Mutational analysis of a minibinder against S-adenosylmethionine decarboxylase proenzyme

The target was S-adenosylmethionine decarboxylase proenzyme from Betaproteobacteria.

Target sequence: MKREVLPNRVPDSVPGPVSSAAAADNTLEHRPTGTHVLADLGGIAAEKLCSCEWLDTLLRSAAQAANARVLHSHFHGFGDGQGVTGVVLLAESHISIHTWPECGFAAADIFMCGDAQPELALAIVMEALQPASHSVQSIYRSPPGRLP

Starting binder sequence: SARKVRGLLEVFIRGGQFDEAADTVERALARAGPEEDPILEAMVELFQEEGMTEYADTARRFLRGETDLTDEELAEKLARMFRRDARRARRAQ

In silico complex, binder last:
């Protein structure tokens, strides 16, 4: 089943439609558009979820393979054997991860624009983490438009 | 794809996970088919960037046809180098 878009990023109201050409992406060749991949990764060995340094390497390398340019990253660990929260800032957008070693769980969030390939980044993350289960949703992101 | 193989190897090499790097090389070359040359080229570039001269030379000579190795023998040779380095890394701990 397809997941619903998360409501905390959706405005309460949307302007009504106007004009044109079904405001398709083809009419705005330089539109700032991207793909947002949300991945819930379960059944991961806890030792893969505790190292800031290793997760930083993983996400930076995944971003580079996906043709995204890394600007900066920050990873915070919550103590021995505990989870990590981290973000990699990209020229294209970001990758983030939150881990719960006690549950074998990682929530990954990959937003990339242009020619970058967030699905390739996710594939690298999944092969490195070896989750036993996963749930993945991809959401297209574009400027809101008006329809005729 | 070559970019995926390169990315995984980079993660494992920089993380000192040399057993996983060996497994990655074996799988990648076994499944490469028509992508074998791009994968090997990407591997040579990565190995050079990481200062892994022996690995880079091995893959490069194969690409140039300078060896009689089969694809399987190349993969096994590179994997043995990685597993040797895995043992070295464990002893250094």
């Amino acid at each position: 089943m397809k997941r619903e878009v998360l409501p905390n990023r959706v405005p309460d109201s949307v302007p009504g439609p106007v004009s044109s050409a079904a405001a398709a992406d083809n009419t705005l060749e330089h539109r700032p558009t991207g793909t947002h991949v949300l991945a819930d990764l379960g059944g991961i060995a806890a030792e893969k979820l505790c190292s800031c340094e290793w997760l930083d390497t993983l996400l930076r390398s995944a971003a580079q393979a996906a043709n995204a340019r890394v600007l900066h990253s920050h990873f915070h660990g919550f103590g021995d054997g505990q989870g990590v929260t981290g973000v990699v800032l990209l020229a294209e957008s970001h990758i983030s991860i939150h881990t719960w070693p006690e549950c074998g769980f990682a929530a990954a969030d990959i937003f990339m624009c242009g020619d970058a390939q967030p699905e390739l980044a996710l594939a690298i993350v999944m092969e490195a983490l070896q989750p036993a289960s996963h749930s993945v949703q991809s959401i297209y992101r574009s400027p809101p438009g008006r329809l005729p | 794809s070559a970019r995926k193989v390169r990315g995984l190897l980079e993660v494992f090499i920089r993380g000192g996970q040399f057993d996983e790097a060996a497994d990655t090389v074996e799988r990648a070359l076994a499944r490469a088919g028509p992508e074998e040359d791009p994968i090997l080229e990407a591997m040579v570039e990565l190995f050079q960037e990481e200062g892994m001269t022996e690995y880079a030379d091995t893959a490069r000579r194969f690409l140039r046809g300078e060896t009689d190795l089969t694809d399987e023998e190349l993969a096994e040779k590179l994997a043995r180098m990685f597993r040797r380095d895995a043992r070295r890394a464990r002893r250094a701990q």

All structures and binding effects reported here are model predictions, and experiments might show otherwise.

Design 1. Lys4Leu and Val11Phe altered the binder's first helix. Lys4 had touched target Leu120 and formed a salt bridge with Glu127, while Val11 lay against target Trp54 and Leu58. Relative to the starting binder, the pair greatly raised predicted affinity, and this design became the parent, the best so far. Leu4 contacted Leu120, Ala123 and Ile124, and Phe11 added Thr57 and Ser61 to the valine's contacts. Greater nonpolar burial probably outweighed the lost salt bridge.

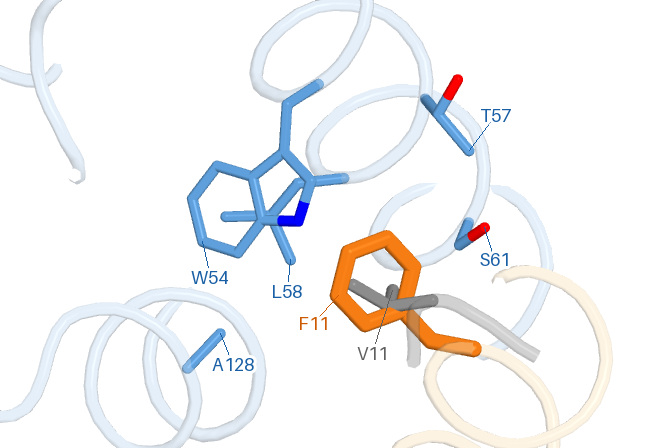
Val11Phe beside target Trp54, Thr57, Leu58 and Ser61, with the old side chain gray, the new one orange and target residues blue. Dashes in these pictures mark polar contacts in a single prediction; the text follows the consensus of the predictions, so the two can differ.

Design 2. Arg3Gln replaced a residue that hydrogen-bonded to target Gln117 and touched Leu120, while Leu4His replaced the leucine on target Leu120, Ala123 and Ile124. The variant was classed as strongly affinity-lowering in the prediction. No reliable binding mode emerged. Polar histidine may have suited that nonpolar patch poorly, although the mutations were not separated.

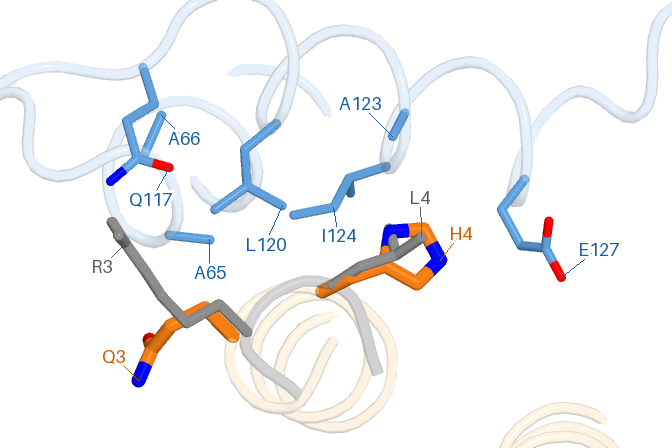
Leu4His and Arg3Gln near target Gln117, Leu120, Ala123 and Ile124.

Design 3. Leu4Arg changed the same leucine, and Arg27Lys altered a second-helix residue salt-bridged to target Glu127. The variant was expected to fall short of the parent in binding. Lys27 preserved the bridge, but Arg4 retained only Leu120, making lost hydrophobic packing the likelier cause.

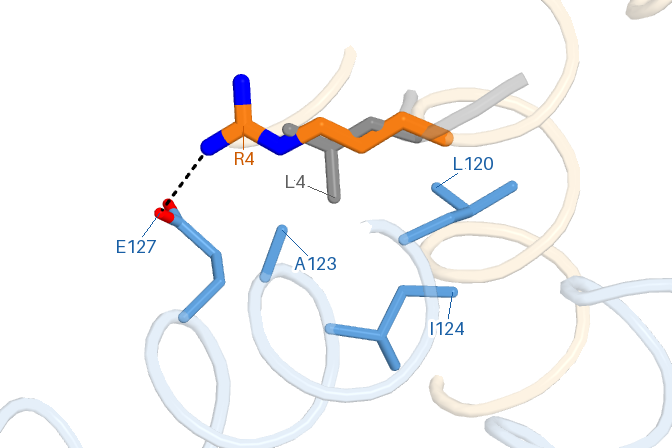
Leu4Arg with target Leu120, Ala123, Ile124 and Glu127.

Design 4. Arg3Met replaced the arginine bonded to target Gln117, and Gln17Trp replaced a loop residue hydrogen-bonded to target Trp54. The model indicated severely impaired binding and could not place the binder with confidence. Loss of either hydrogen bond, or the bulk of tryptophan, might have contributed.

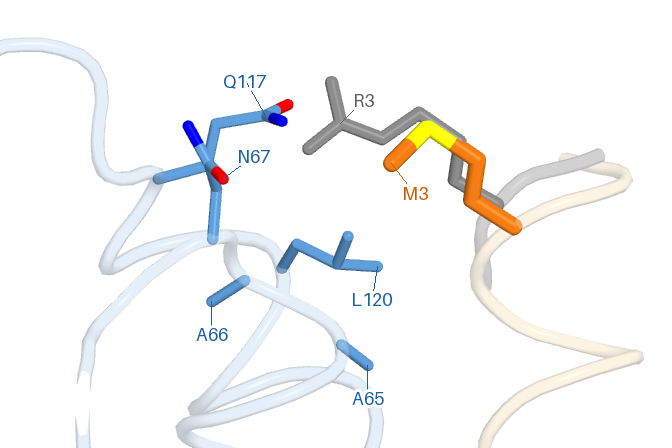
Arg3Met near target Asn67, Gln117 and Leu120.

Design 5. Leu8Glu changed a residue resting against target Glu127, and Phe11Leu changed the ring covering target Trp54, Thr57, Leu58 and Ser61. Predicted binding deteriorated sharply, leaving the complex poorly defined. Glu8 may have repelled Glu127, and leucine offered less packing surface than phenylalanine.

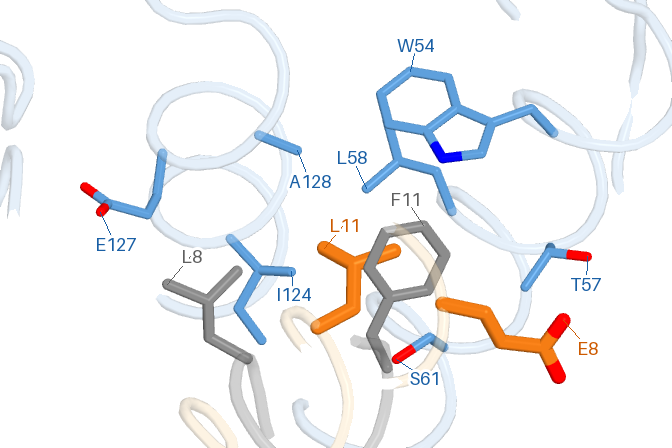
Phe11Leu and Leu8Glu with target Trp54, Leu58, Ile124 and Glu127.

Design 6. Leu4Tyr and Phe11Ser altered the residues on the target's Leu120 and Trp54 patches, respectively. In the calculation, the pair seemed to hurt binding badly, and no dependable pose was found. Serine could scarcely have filled the space left by the ring, so little could be concluded about Tyr4.

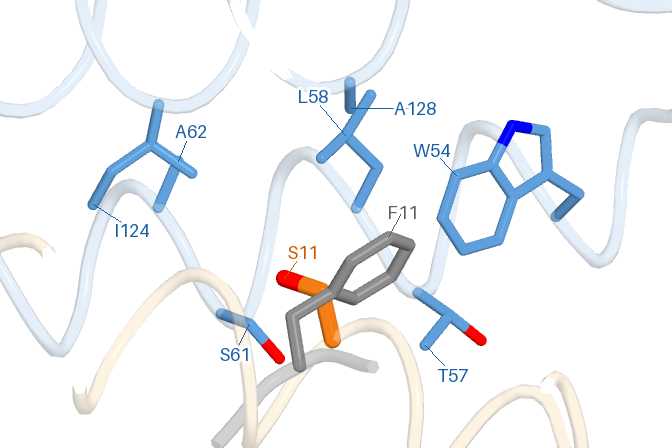
Phe11Ser facing target Trp54, Thr57, Leu58 and Ser61.

Design 7. Gln17Asp changed the hydrogen-bond partner of target Trp54, and Ala59Ile changed a fourth-helix residue without stable target contacts. With the parent as the baseline, the pair lowered predicted affinity. Asp17 only grazed Trp54, and Ile59 remained off the interface. The lost hydrogen bond was a plausible cause, though Ile59 could have acted indirectly.

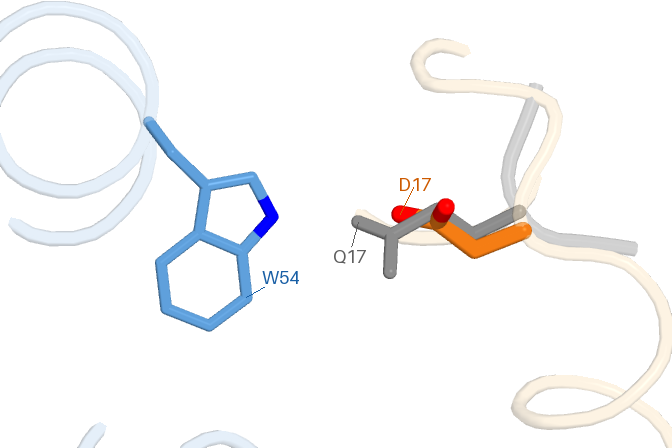
Gln17Asp beside target Trp54.

Design 8. Leu8Gln and Phe11Tyr modified the residues against target Glu127 and the Trp54 patch, respectively. The prediction marked the variant as strongly affinity-lowering and gave no trustworthy arrangement of the chains. Both mutations introduced polar groups, which may have been costly to bury.

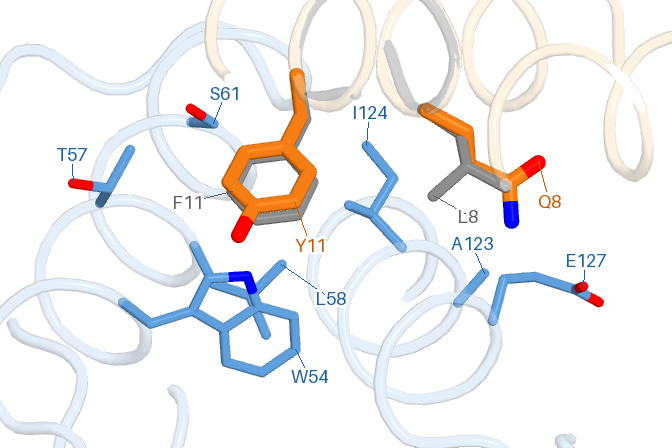
Phe11Tyr and Leu8Gln laid onto the parent's pose, near target Trp54, Leu58 and Glu127.

Design 9. Gly7Val added a side chain where glycine had skimmed target Ala65 and Ile124, while Gln17Asn shortened the residue bonded to target Trp54. The variant was expected to roughly equal the parent in binding and was not retained. Val7 packed against Ala65 and Ile124, Asn17 kept the hydrogen bond, and binder Leu4 and Arg31 gained contact with target Glu127. However, Leu4 left Leu120 and Ile124, and binder Arg3 lost Gln117, so gains and losses may have cancelled.

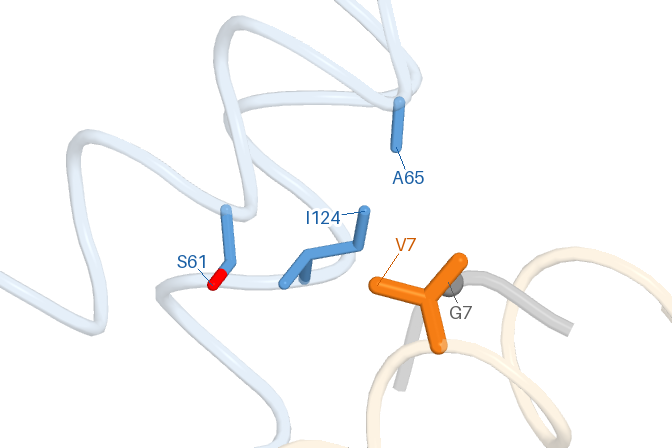
Gly7Val with target Ser61, Ala65 and Ile124.

Design 10. Arg3Tyr replaced the residue contacting target Gln117 and Leu120, and Phe11Asn replaced the ring on target Trp54 and Leu58. The model returned greatly impaired binding, with an uncertain pose. A small polar amide was probably a poor substitute for Phe11, although Tyr3 may also have contributed.

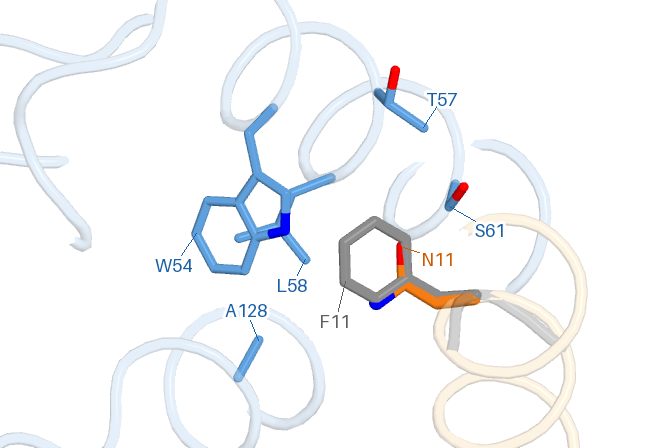
Phe11Asn laid onto the parent's pose, beside target Trp54, Thr57 and Leu58.

Design 11. Gly15Met, in the first helix, and Ala75Arg, in the fifth, changed residues that had no persistent target contacts. Predicted binding improved, and both mutations passed into the new parent. Met15 packed against target Trp54 and Thr57, while binder Phe11 exchanged Ser61 for Ala128. Since Arg75 stayed off the interface, the added methionine packing was the likelier explanation.

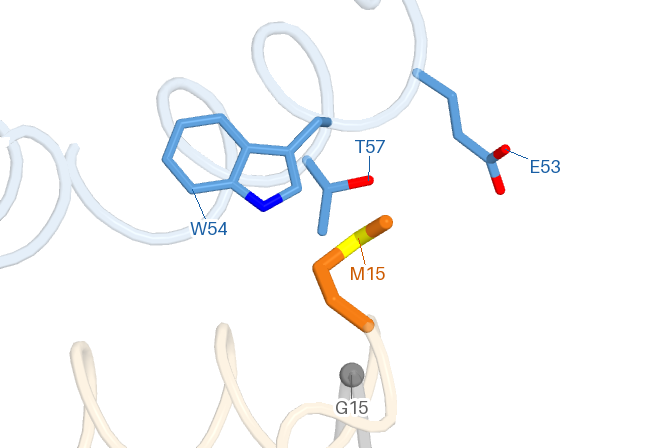
Gly15Met near target Glu53, Trp54 and Thr57.

Design 12. Leu4Phe enlarged the residue on target Leu120, Ala123 and Ile124, while Glu10Gln neutralized one that had only brushed target Ser61 and Gln64. The pair appeared to help binding in the model, and this design became the parent. The binder shifted, Phe4 added Glu127 to the leucine's contacts, and Gln10 hydrogen-bonded to Ser61. The broader ring and the new bond could both have contributed.

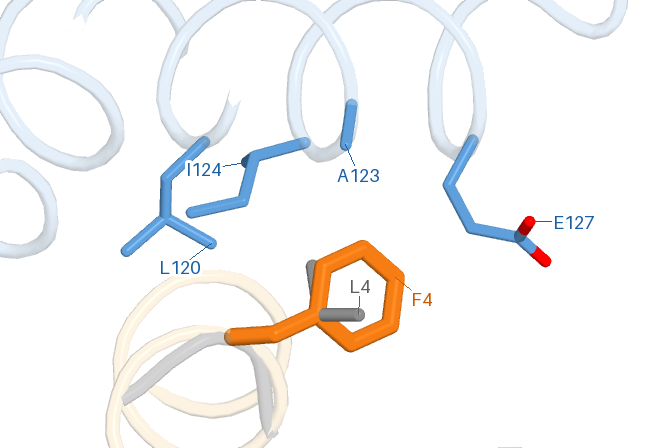
Leu4Phe with target Leu120, Ala123, Ile124 and Glu127, the old binder laid onto the new pose.

Design 13. Arg3Asp changed a residue now resting on target Asn67 and Leu120, and Phe4Arg replaced the newly introduced ring. Compared with the parent, the pair lowered predicted affinity. Asp3 made only marginal contact. Arg4 formed a salt bridge with target Glu127 but gave up Ala123 and Ile124, and binder Arg27 lost its own bridge. As in design 3, arginine seemed a poor replacement for nonpolar packing.

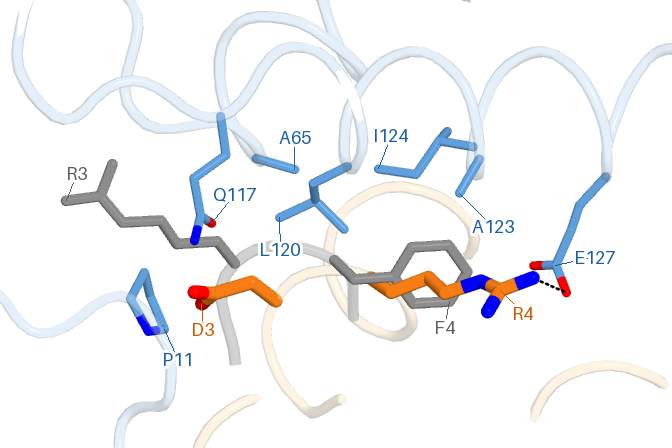
Phe4Arg and Arg3Asp near target Ala65, Leu120, Ile124 and Glu127.

Design 14. Arg14Gln altered a residue in glancing contact with target Thr57, and Gln17Glu charged the partner of target Trp54. The variant was scored as affinity-preserving by the model, and the parent stood. In a shifted pose, Gln14 packed on Thr57 and Glu17 kept the hydrogen bond, but binder Gln10 lost its bond to Ser61. Negative charge alone therefore seemed not to explain design 7.

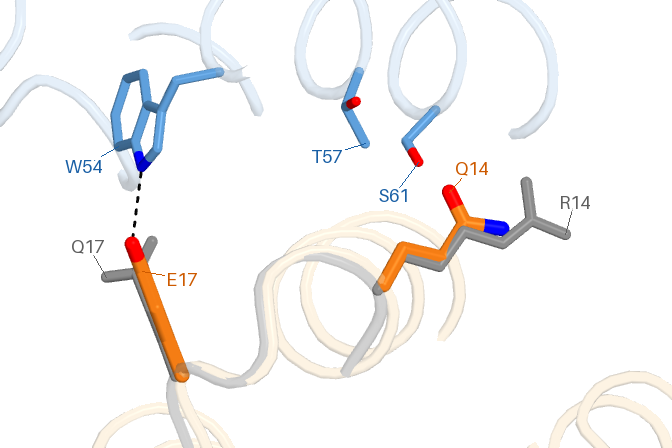
Arg14Gln and Gln17Glu with target Trp54, Thr57 and Ser61.

Design 15. Arg3Phe replaced the residue on target Asn67 and Leu120, and Arg27Ala removed the side chain bridging to target Glu127. The variant was expected to bind about as well as the parent and was not adopted. The pose moved, Phe3 only skirted target Ala65, Leu120 and Ile124, and Ala27 made no lasting contact. Neither arginine appeared essential in this background.

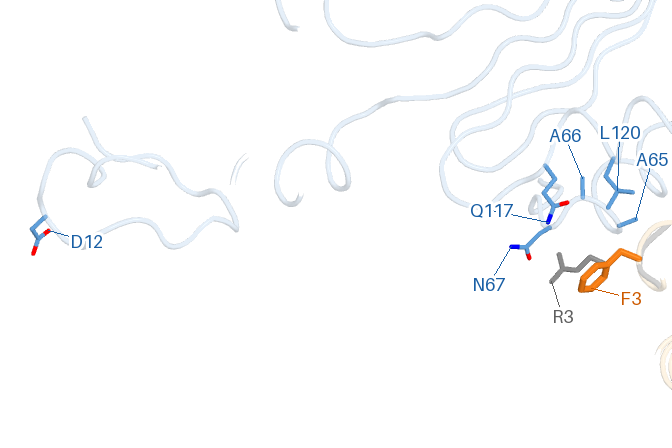
Arg3Phe near target Ala65, Asn67 and Leu120.

Design 16. Phe4Gln replaced the ring on the target's Leu120 patch, and Met15Phe replaced the methionine now lying along target Glu53, Trp54 and Thr57. The model predicted heavily impaired binding and no well-defined complex. Glutamine probably sacrificed hydrophobic packing, and a rigid ring may also have fitted less well than flexible methionine.

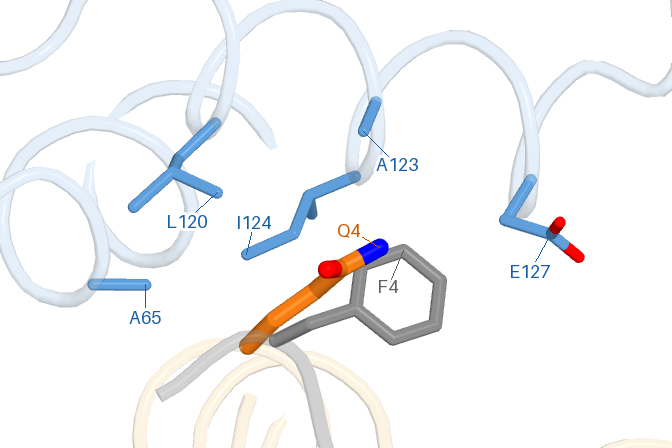
Phe4Gln facing target Leu120, Ala123, Ile124 and Glu127.

The best design overall was design 12, which had a confidently modelled interface and was predicted to bind far better than the starting binder. It carried Lys4Phe, Glu10Gln, Val11Phe, Gly15Met and Ala75Arg.

Final binder sequence: SARFVRGLLQFFIRMGQFDEAADTVERALARAGPEEDPILEAMVELFQEEGMTEYADTARRFLRGETDLTDEELREKLARMFRRDARRARRAQ

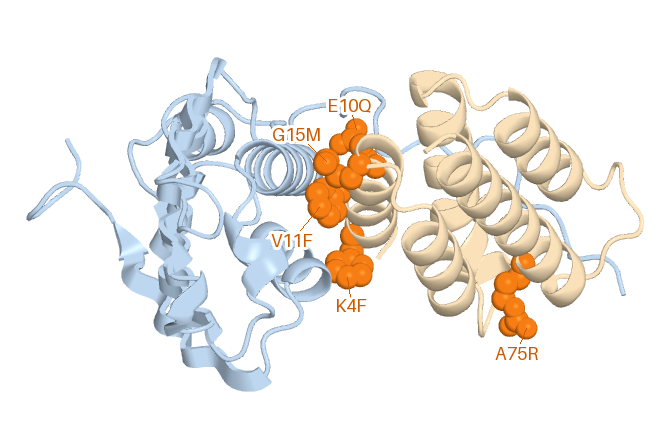
The final complex, with the target pale blue, the binder pale orange and side chains differing from the start as orange spheres.

Overall, the predictions favored nonpolar side chains along the binder's first helix: Phe4 on target Leu120, Ala123 and Ile124, Phe11 on Trp54, Thr57, Leu58 and Ala128, and Met15 along Glu53, Trp54 and Thr57. Around these, they favored Gln10 bonding to target Ser61 and a residue at position 17 that bonded to Trp54, as glutamine, asparagine and glutamate did. In the final model, binder Gly33, Asp37, Phe62 and Asp71 also engaged the target's own Arg3, but these positions were never varied. Binder Arg3 and Arg27 appeared more dispensable.

The predictions disfavored polar or charged residues at positions 4 and 8, aspartate or tryptophan at 17, and exchanging Phe11 for leucine, serine, tyrosine or asparagine. Because every design paired two mutations, these preferences remained inferences, best supported at positions 4 and 11.